Student: The target is the chaperone NapD from Alphaproteobacteria: MNSSVHIASLVVQCRPEKLGQVQTAIAAEPGTEIHAADPAGKLVVVVETATEGAITDLSFRLGHTDGVLSCNLVYHAVDDGEAAPFQGSSA

The starting nanobody, numbered sequentially along its chain, is: QVQLVESGGGLVQAGGSLRLSCAASGYTDSIFKIGWFRQAPGKEREGVAAMYPNADLILYADSVKGRFTISRDKGKNTVYLQMDSLKPEDTATYYCAADELRPRRLRRYHWGQGTQVTVSS

Computed backbone of the complex, before any changes:
């Protein structure tokens, strides 16, 4: 049975005055990384998980975080382990 | 395989304008992040402008805010950098770059070959 790796991008919109608190809450979530944030309260969050369900659960938790107006999954890719690994970064 | 080709560079007087184009081909997945970097001789490469297409988010370096505008063709194959009010400090090789967000073991960044922008005083 192959293990899978899921990578997803979530767009979080929050009240601008809560941006710092929301960033702290996201940073506390395992496997997350904040890739971008703007002063208007939009954040681009990347998460790597073992399952698709973990992405759904994270989206729900972030959507119910104080100051968050919405949390939407905007990209999802799966590595199911069938392809040979691609080495390194491009030059 | 993603390929990026820049064009539109050249020599321009300070205060002038140029429009750079980045033609993207060979990609089959959504681009997570695409944008422009620049590198002047003797300096480190720096980000200029980037867009996250699926997030409807655009970011600019402070040094170019209000002067440069990144945009994308409706067909999603070409990204532009409109550069207005150019300064000699904007002289650099400009690179288009794209990130197809993939799991770490499959991750690959794509870069163009660059186009020269020279701003004379």
């Amino acid at each position: 049975m192959n293990s899978s790796v899921h990578i997803a991008s979530l767009v979080v919109q929050c009240r601008p005055e809560k941006l710092g608190q929301v960033q702290t809450a996201i940073a506390a979530e395992p496997g997350t990384e904040i890739h971008a944030a703007d002063p208007a309260g939009k954040l681009v969050v990347v998460v790597e998980t073992a399952t698709e369900g973990a992405i759904t659960d994270l989206s729900f938790r972030l959507g119910h975080t104080d100051g968050v107006l919405s949390c939407n999954l905007v990209y999802h890719a799966v590595d199911d382990g069938e392809a040979a690994p691609f080495q390194g970064s491009s030059a | 395989q993603v390929q990026l080709v820049e064009s539109g560079g050249g020599l321009v007087q300070a205060g002038g304008s140029l429009r750079l184009s980045c033609a993207a081909s060979g990609y089959t997945d959504s681009i997570f992040k695409i944008g422009w970097f620049r590198q002047a001789p003797g300096k480190e490469r720096e980000g200029v402008a980037a867009m996250y297409p699926n997030a409807d988010l655009i970011l600019y370096a402070d040094s170019v805010k209000g002067r440069f505008t990144i945009s994308r063709d409706k067909g999603k194959n070409t990204v532009y950098l409109q550069m207005d009010s150019l300064k000699p400090e904007d002289t650099a090789t400009y690179y288009c770059a794209a990130d197809e967000l993939r799991p770490r073991r499959l991750r690959r960044y794509h870069w163009g070959q660059g186009t020269q922008v020279t701003v004379s005083s």

Where do they meet?

Tutor: Mainly on target strands. CDR1 lies against target His35, Val46 and Tyr75, CDR2 near target Lys42 and Val74, and CDR3 reaches target Glu48 and Asp79. All structures and mutation effects here are computed predictions, not measurements.

Student: Real talk, is p.Asp56Gly bad news for predicted binding?

Tutor: Yes, predicted binding suffers badly. The backbone of CDR2's Asp56 hydrogen-bonds to target Lys42, whereas the variant finds no reliable docking position. Glycine may loosen the loop.

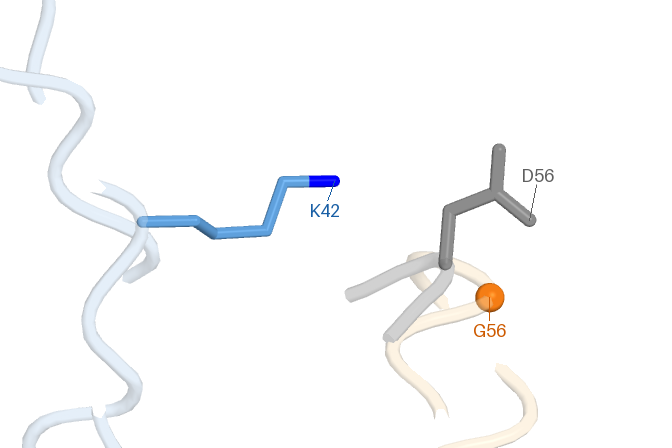
p.Asp56Gly overlaid on the earlier pose near target Lys42, with the old side chain gray, the new orange and target residues blue. Each close-up shows one of several predicted models, with close polar atoms joined by dashes; the description keeps to bonds found in a majority of the models.

Student: Is the p.Phe32Leu variant predicted to bind more strongly?

Tutor: Yes, and it becomes the parent, the design that later mutations build on and are compared with. In CDR1, Phe32 touches target Ser9, His35, Val44 and Val46; leucine keeps only His35 and Val46. Binder Arg107 gains a hydrogen bond to target His35, so the smaller side chain may let CDR3 settle better.

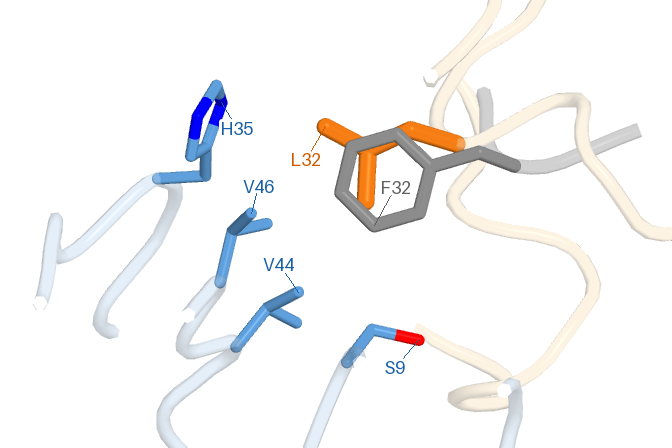
p.Phe32Leu with target Ser9, His35, Val44 and Val46.

Student: True or false: p.Asn54Leu costs predicted binding.

Tutor: False; predicted binding improves, giving a new parent. In CDR2, Asn54 touches target Val74, while leucine also reaches target Tyr75, plausibly suiting this nonpolar patch. Binder Arg104 also gains a salt bridge to target Glu33.

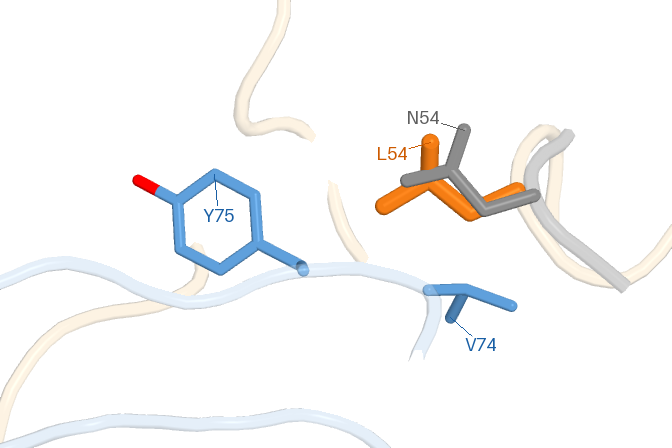
p.Asn54Leu with target Val74 and Tyr75.

Student: Is p.Leu32Ile bad news in the model?

Tutor: Yes, predicted binding suffers. Isoleucine keeps target His35 but trades Val46 for Val44, the binder shifts, and Arg104 loses its bridge to target Glu33. Branching nearer the backbone may fit less well.

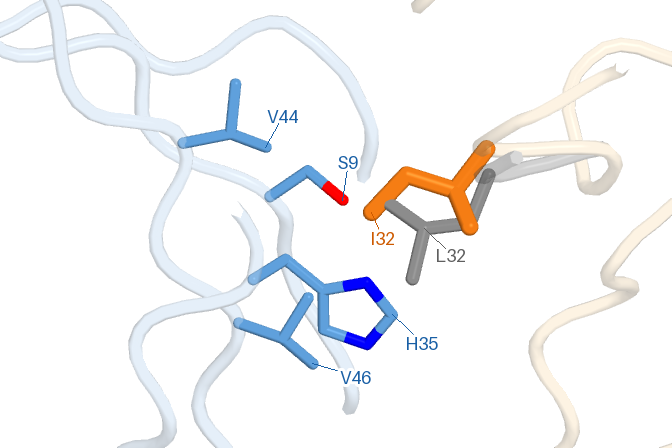
p.Leu32Ile with target His35, Val44 and Val46.

Student: Is p.Leu32Phe/p.Arg104Ser/p.Arg107Phe a stronger predicted binder?

Tutor: No, a weaker one. Phe32 regains its old contacts, but the binder moves, and both CDR3 salt bridges to target Glu33 vanish, along with Arg104's backbone bond to target Glu48. Lost charge pairing may contribute, though the mutations' effects are entangled.

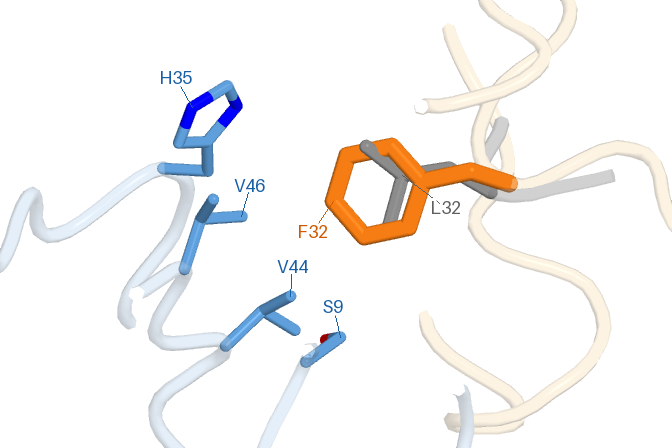
p.Leu32Phe with target Ser9, His35, Val44 and Val46.

Student: True or false: p.Ser30Asn/p.Asp56Gly/p.Leu101Met loses predicted binding.

Tutor: True. Asn30 still touches target Tyr75, and position 56 grazes target Lys42 either way. Met101 adds target Ala8 to leucine's Ser9, Val46 and Tyr75, while binder Ala55 leaves target Val11. No single mutation can be blamed, and Gly56 does allow docking here.

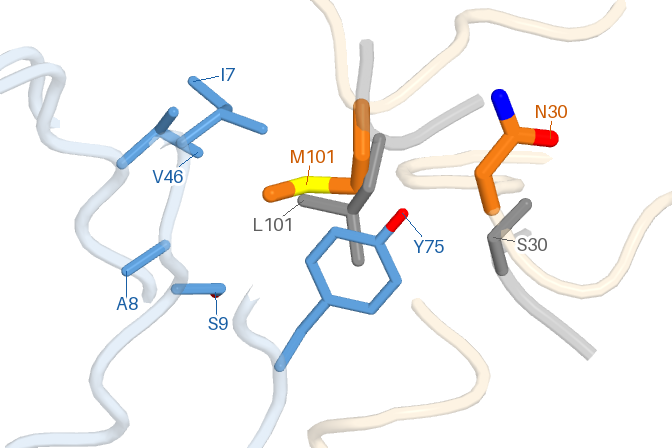
p.Leu101Met and p.Ser30Asn with target Ala8, Ser9, Val46 and Tyr75.

Student: Does p.Leu54Tyr/p.Arg104Ala/p.Arg107Gln spell trouble for predicted binding?

Tutor: Yes, it falls steeply. Tyr54 keeps target Val74 but loses Tyr75. Ala104 retains the backbone bond to target Glu48, yet neither it nor Gln107 can form a salt bridge with target Glu33. Packing and charge could both matter.

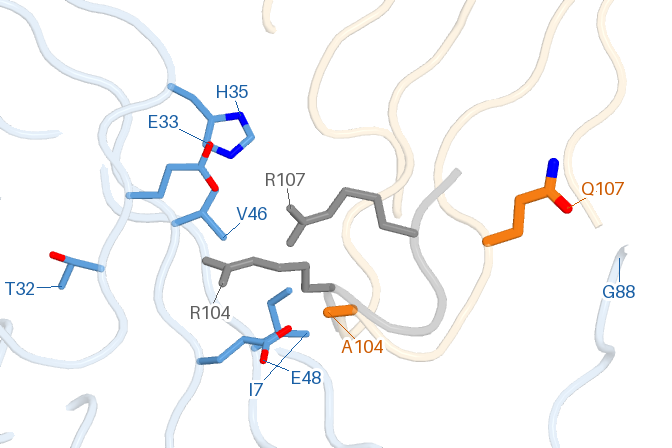
p.Arg104Ala and p.Arg107Gln with target Glu33, His35 and Glu48.

Student: Is the p.Leu106Asp variant expected to bind more strongly?

Tutor: No, about as well, so the parent stays. CDR3's Leu106 rests on target Pro85, whereas aspartate sits near the similarly charged target Asp79. This position apparently tolerates both the lost packing and the likely repulsion.

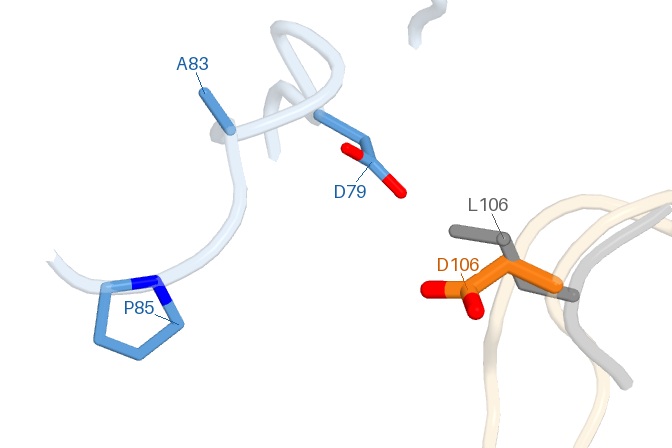
p.Leu106Asp with target Asp79, Ala83 and Pro85.

Student: True or false: p.Leu54Phe weakens modelled binding.

Tutor: True, and sharply. Phenylalanine touches target Val74 and Tyr75 just as leucine does, but neighboring binder Ala55 loses target Val11. The ring may be too bulky for CDR2 to seat properly.

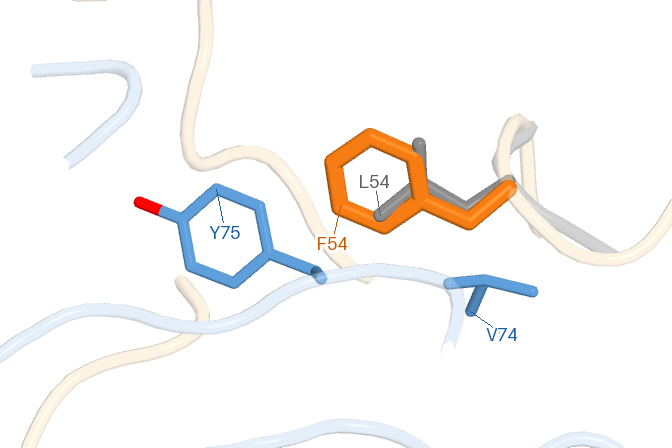
p.Leu54Phe with target Val74 and Tyr75.

Student: Is p.Leu57Asp bad news for computed binding?

Tutor: Yes, the predicted loss is severe. CDR2's Leu57 lies against target Asp38 and Lys42; with aspartate, no dependable arrangement emerges. Lost nonpolar packing and repulsion from Asp38 may outweigh any attraction to Lys42.

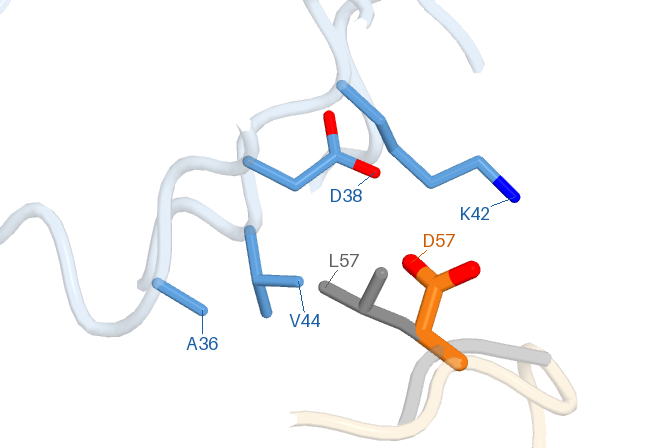
p.Leu57Asp overlaid on the earlier pose near target Asp38 and Lys42.

Student: Does p.Arg104Asn make a stronger predicted binder?

Tutor: No, a weaker one. Arginine pairs with target Glu33 and bonds through its backbone to target Glu48. Asparagine instead touches target Val5 and hydrogen-bonds to target Asp79, apparently a poor exchange in this acidic area.

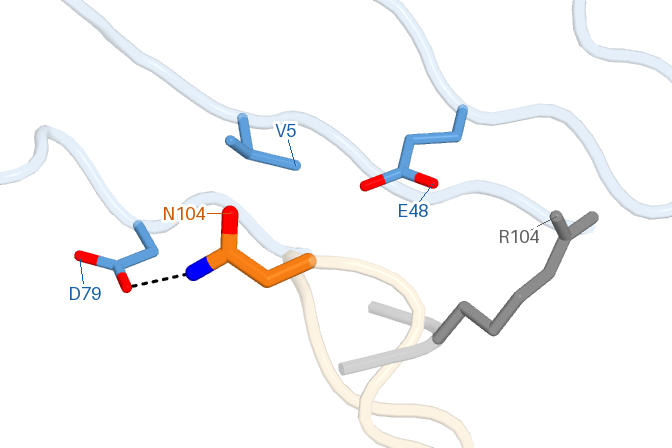
p.Arg104Asn, with the old binder overlaid on the new pose, near target Val5, Glu48 and Asp79.

Student: True or false: p.Lys33Val/p.Glu100Leu/p.Arg102Gly costs predicted binding.

Tutor: False; predicted binding rises, and this becomes the parent. Binder Lys33 has no stable contact, whereas Val33 packs against target His35, to which binder Tyr52 gains a hydrogen bond. Position 100 stays out of steady contact, and Gly102 brushes target Ile7 without arginine's faint touch on Glu48. Better packing around His35 may help, but no mutation is isolated.

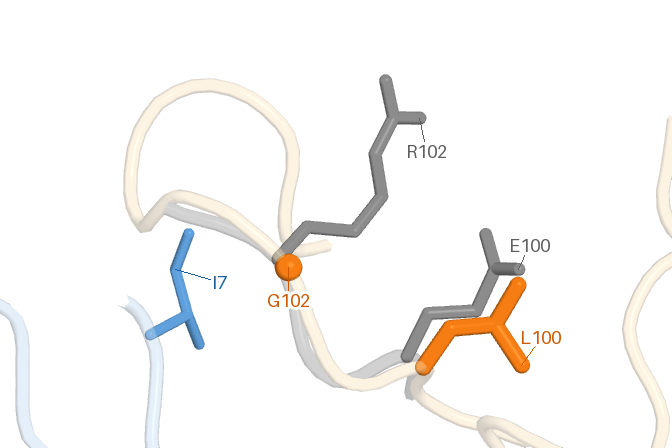
p.Arg102Gly and p.Glu100Leu with target Ile7.

Student: Is p.Asp56Trp bad news for predicted binding?

Tutor: Yes, it suffers. Asp56 only grazes target Lys42 in this parent, while Trp56 makes a backbone hydrogen bond to it, so the contacts leave the decline unexplained.

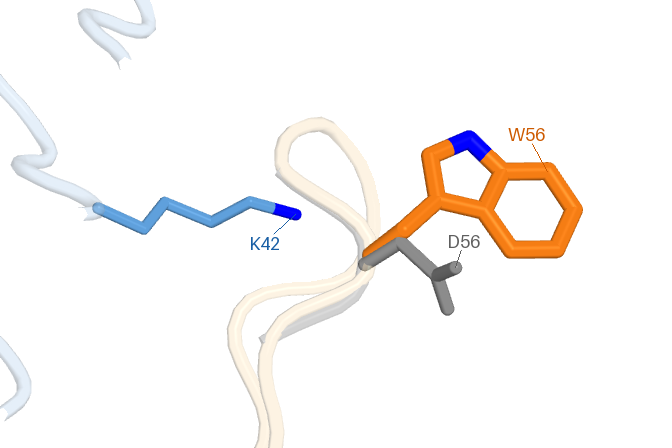
p.Asp56Trp with target Lys42.

Student: Is the p.Pro103Ile variant stronger in the model?

Tutor: No, its predicted binding is much weaker. Pro103 sits against target Ile7 and Asp79; isoleucine holds neither. The binder shifts, Arg104 loses its bond to target Glu48, and Arg105 its bridge to target Asp79. Proline's rigid ring probably shapes CDR3.

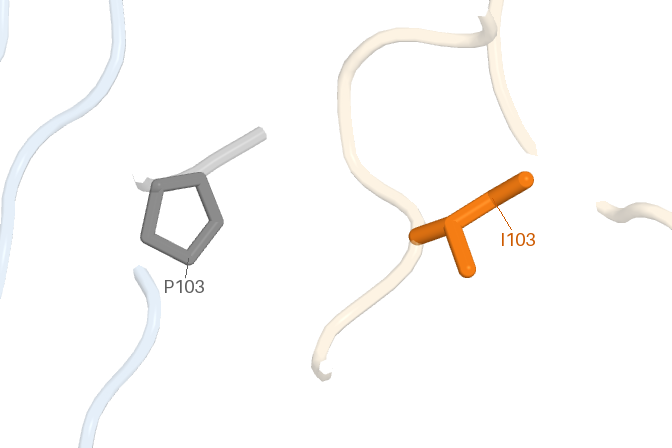
p.Pro103Ile, with the old binder overlaid on the new pose and no target residue near enough to draw.

Student: True or false: p.Leu57Phe/p.Gly102Asp/p.Arg105Leu sacrifices predicted binding.

Tutor: True, a great deal. Phe57 adds target Ala36, Ala37 and Val44 to leucine's contacts, and Asp102 still just brushes target Ile7. However, Leu105 lacks the bridge to target Asp79, and binder Ala55 and Arg104 lose target Val11 and Glu48, respectively. Crowding or a less positive CDR3 could be responsible.

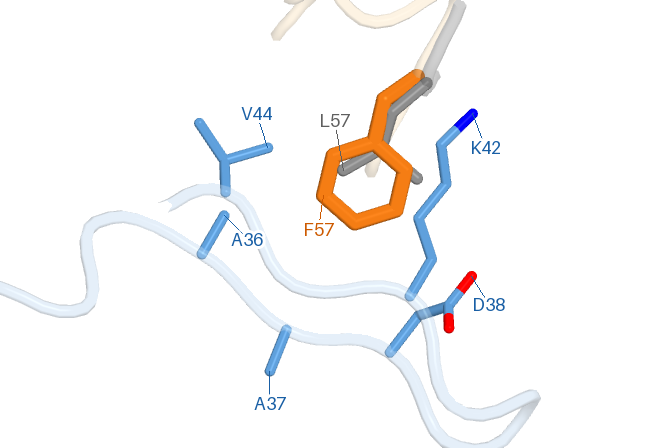
p.Leu57Phe with target Ala36, Ala37, Asp38, Lys42 and Val44.

Student: Does p.Ser30Trp hurt modelled binding?

Tutor: Yes, it drops. CDR1's Ser30 hardly reaches target Tyr75. Tryptophan packs against it, but binder Leu101 loses target Val46, suggesting that the added bulk disturbs neighboring packing.

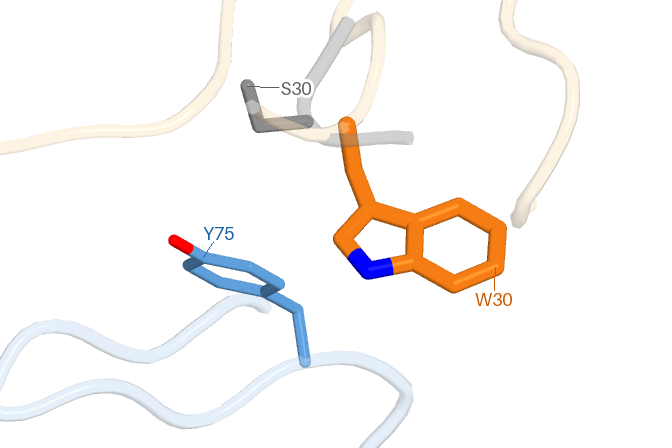
p.Ser30Trp with target Tyr75.

Student: Is p.Leu54Gln a stronger predicted binder?

Tutor: No, far weaker. Glutamine still touches target Val74 and Tyr75, though binder Leu59 loses target Asp38. As with the original asparagine, a polar amide seems less suited to this patch than leucine.

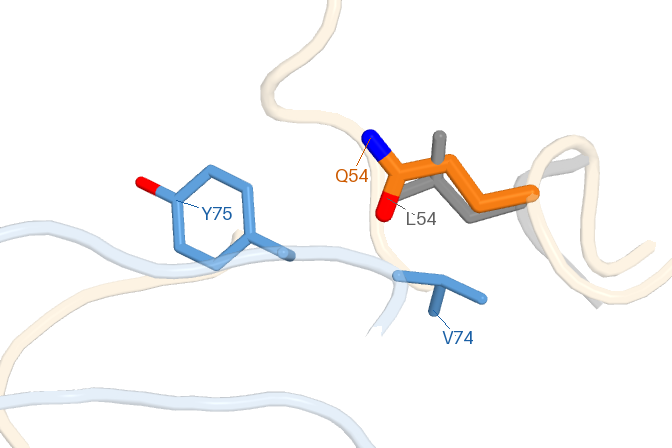
p.Leu54Gln with target Val74 and Tyr75.

Student: True or false: p.Asp56Glu/p.Arg104Phe/p.Arg105Pro costs predicted binding.

Tutor: True, heavily. Glu56 grazes target Lys42 as aspartate does, but Phe104 and Pro105 lose the arginines' links to target Glu48 and Asp79. Binder Val33 and Ala55 also leave target His35 and Val11. Losing positive charge is a plausible cause, though not an isolated one.

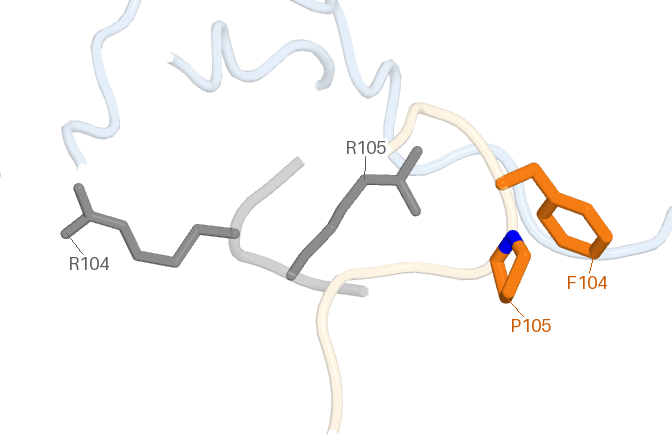
p.Arg104Phe and p.Arg105Pro, with the old binder overlaid on the new pose and no target residue near enough to draw.

Student: Which design comes out best overall?

Tutor: The one carrying p.Phe32Leu/p.Lys33Val/p.Asn54Leu/p.Glu100Leu/p.Arg102Gly, predicted to bind far better than the start, with a confidently modelled interface: QVQLVESGGGLVQAGGSLRLSCAASGYTDSILVIGWFRQAPGKEREGVAAMYPLADLILYADSVKGRFTISRDKGKNTVYLQMDSLKPEDTATYYCAADLLGPRRLRRYHWGQGTQVTVSS

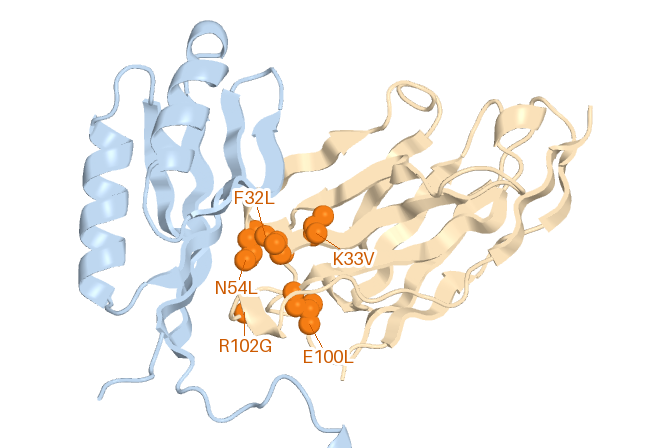
The final complex, with the target pale blue, the binder pale orange and side chains differing from the start as orange spheres.

Student: So what does this target want from a binder?

Tutor: The predictions favor moderately sized nonpolar side chains against its strands: Leu32 on target His35 and Val46, Leu54 on target Val74 and Tyr75, and Leu57 on target Asp38 and Lys42. Binder Val33 and Tyr52 also meet target His35, Ala55 meets target Val11, and Leu101 meets target Val46 and Tyr75, though none of these is varied alone.

In CDR3, they favor a rigid Pro103 and arginines facing acidic residues. Arg104 bonds through its backbone to target Glu48, while Arg105 and Arg107, changed only in combinations, pair with target Asp79 and Glu33. Position 106 tolerates aspartate.

They argue against aromatic rings at binder positions 30, 32 and 54, isoleucine at 32, amides at 54, aspartate at 57, replacing Asp56, and removing the arginines at 104, 105 and 107. Extra contacts alone are no guarantee of better predicted binding.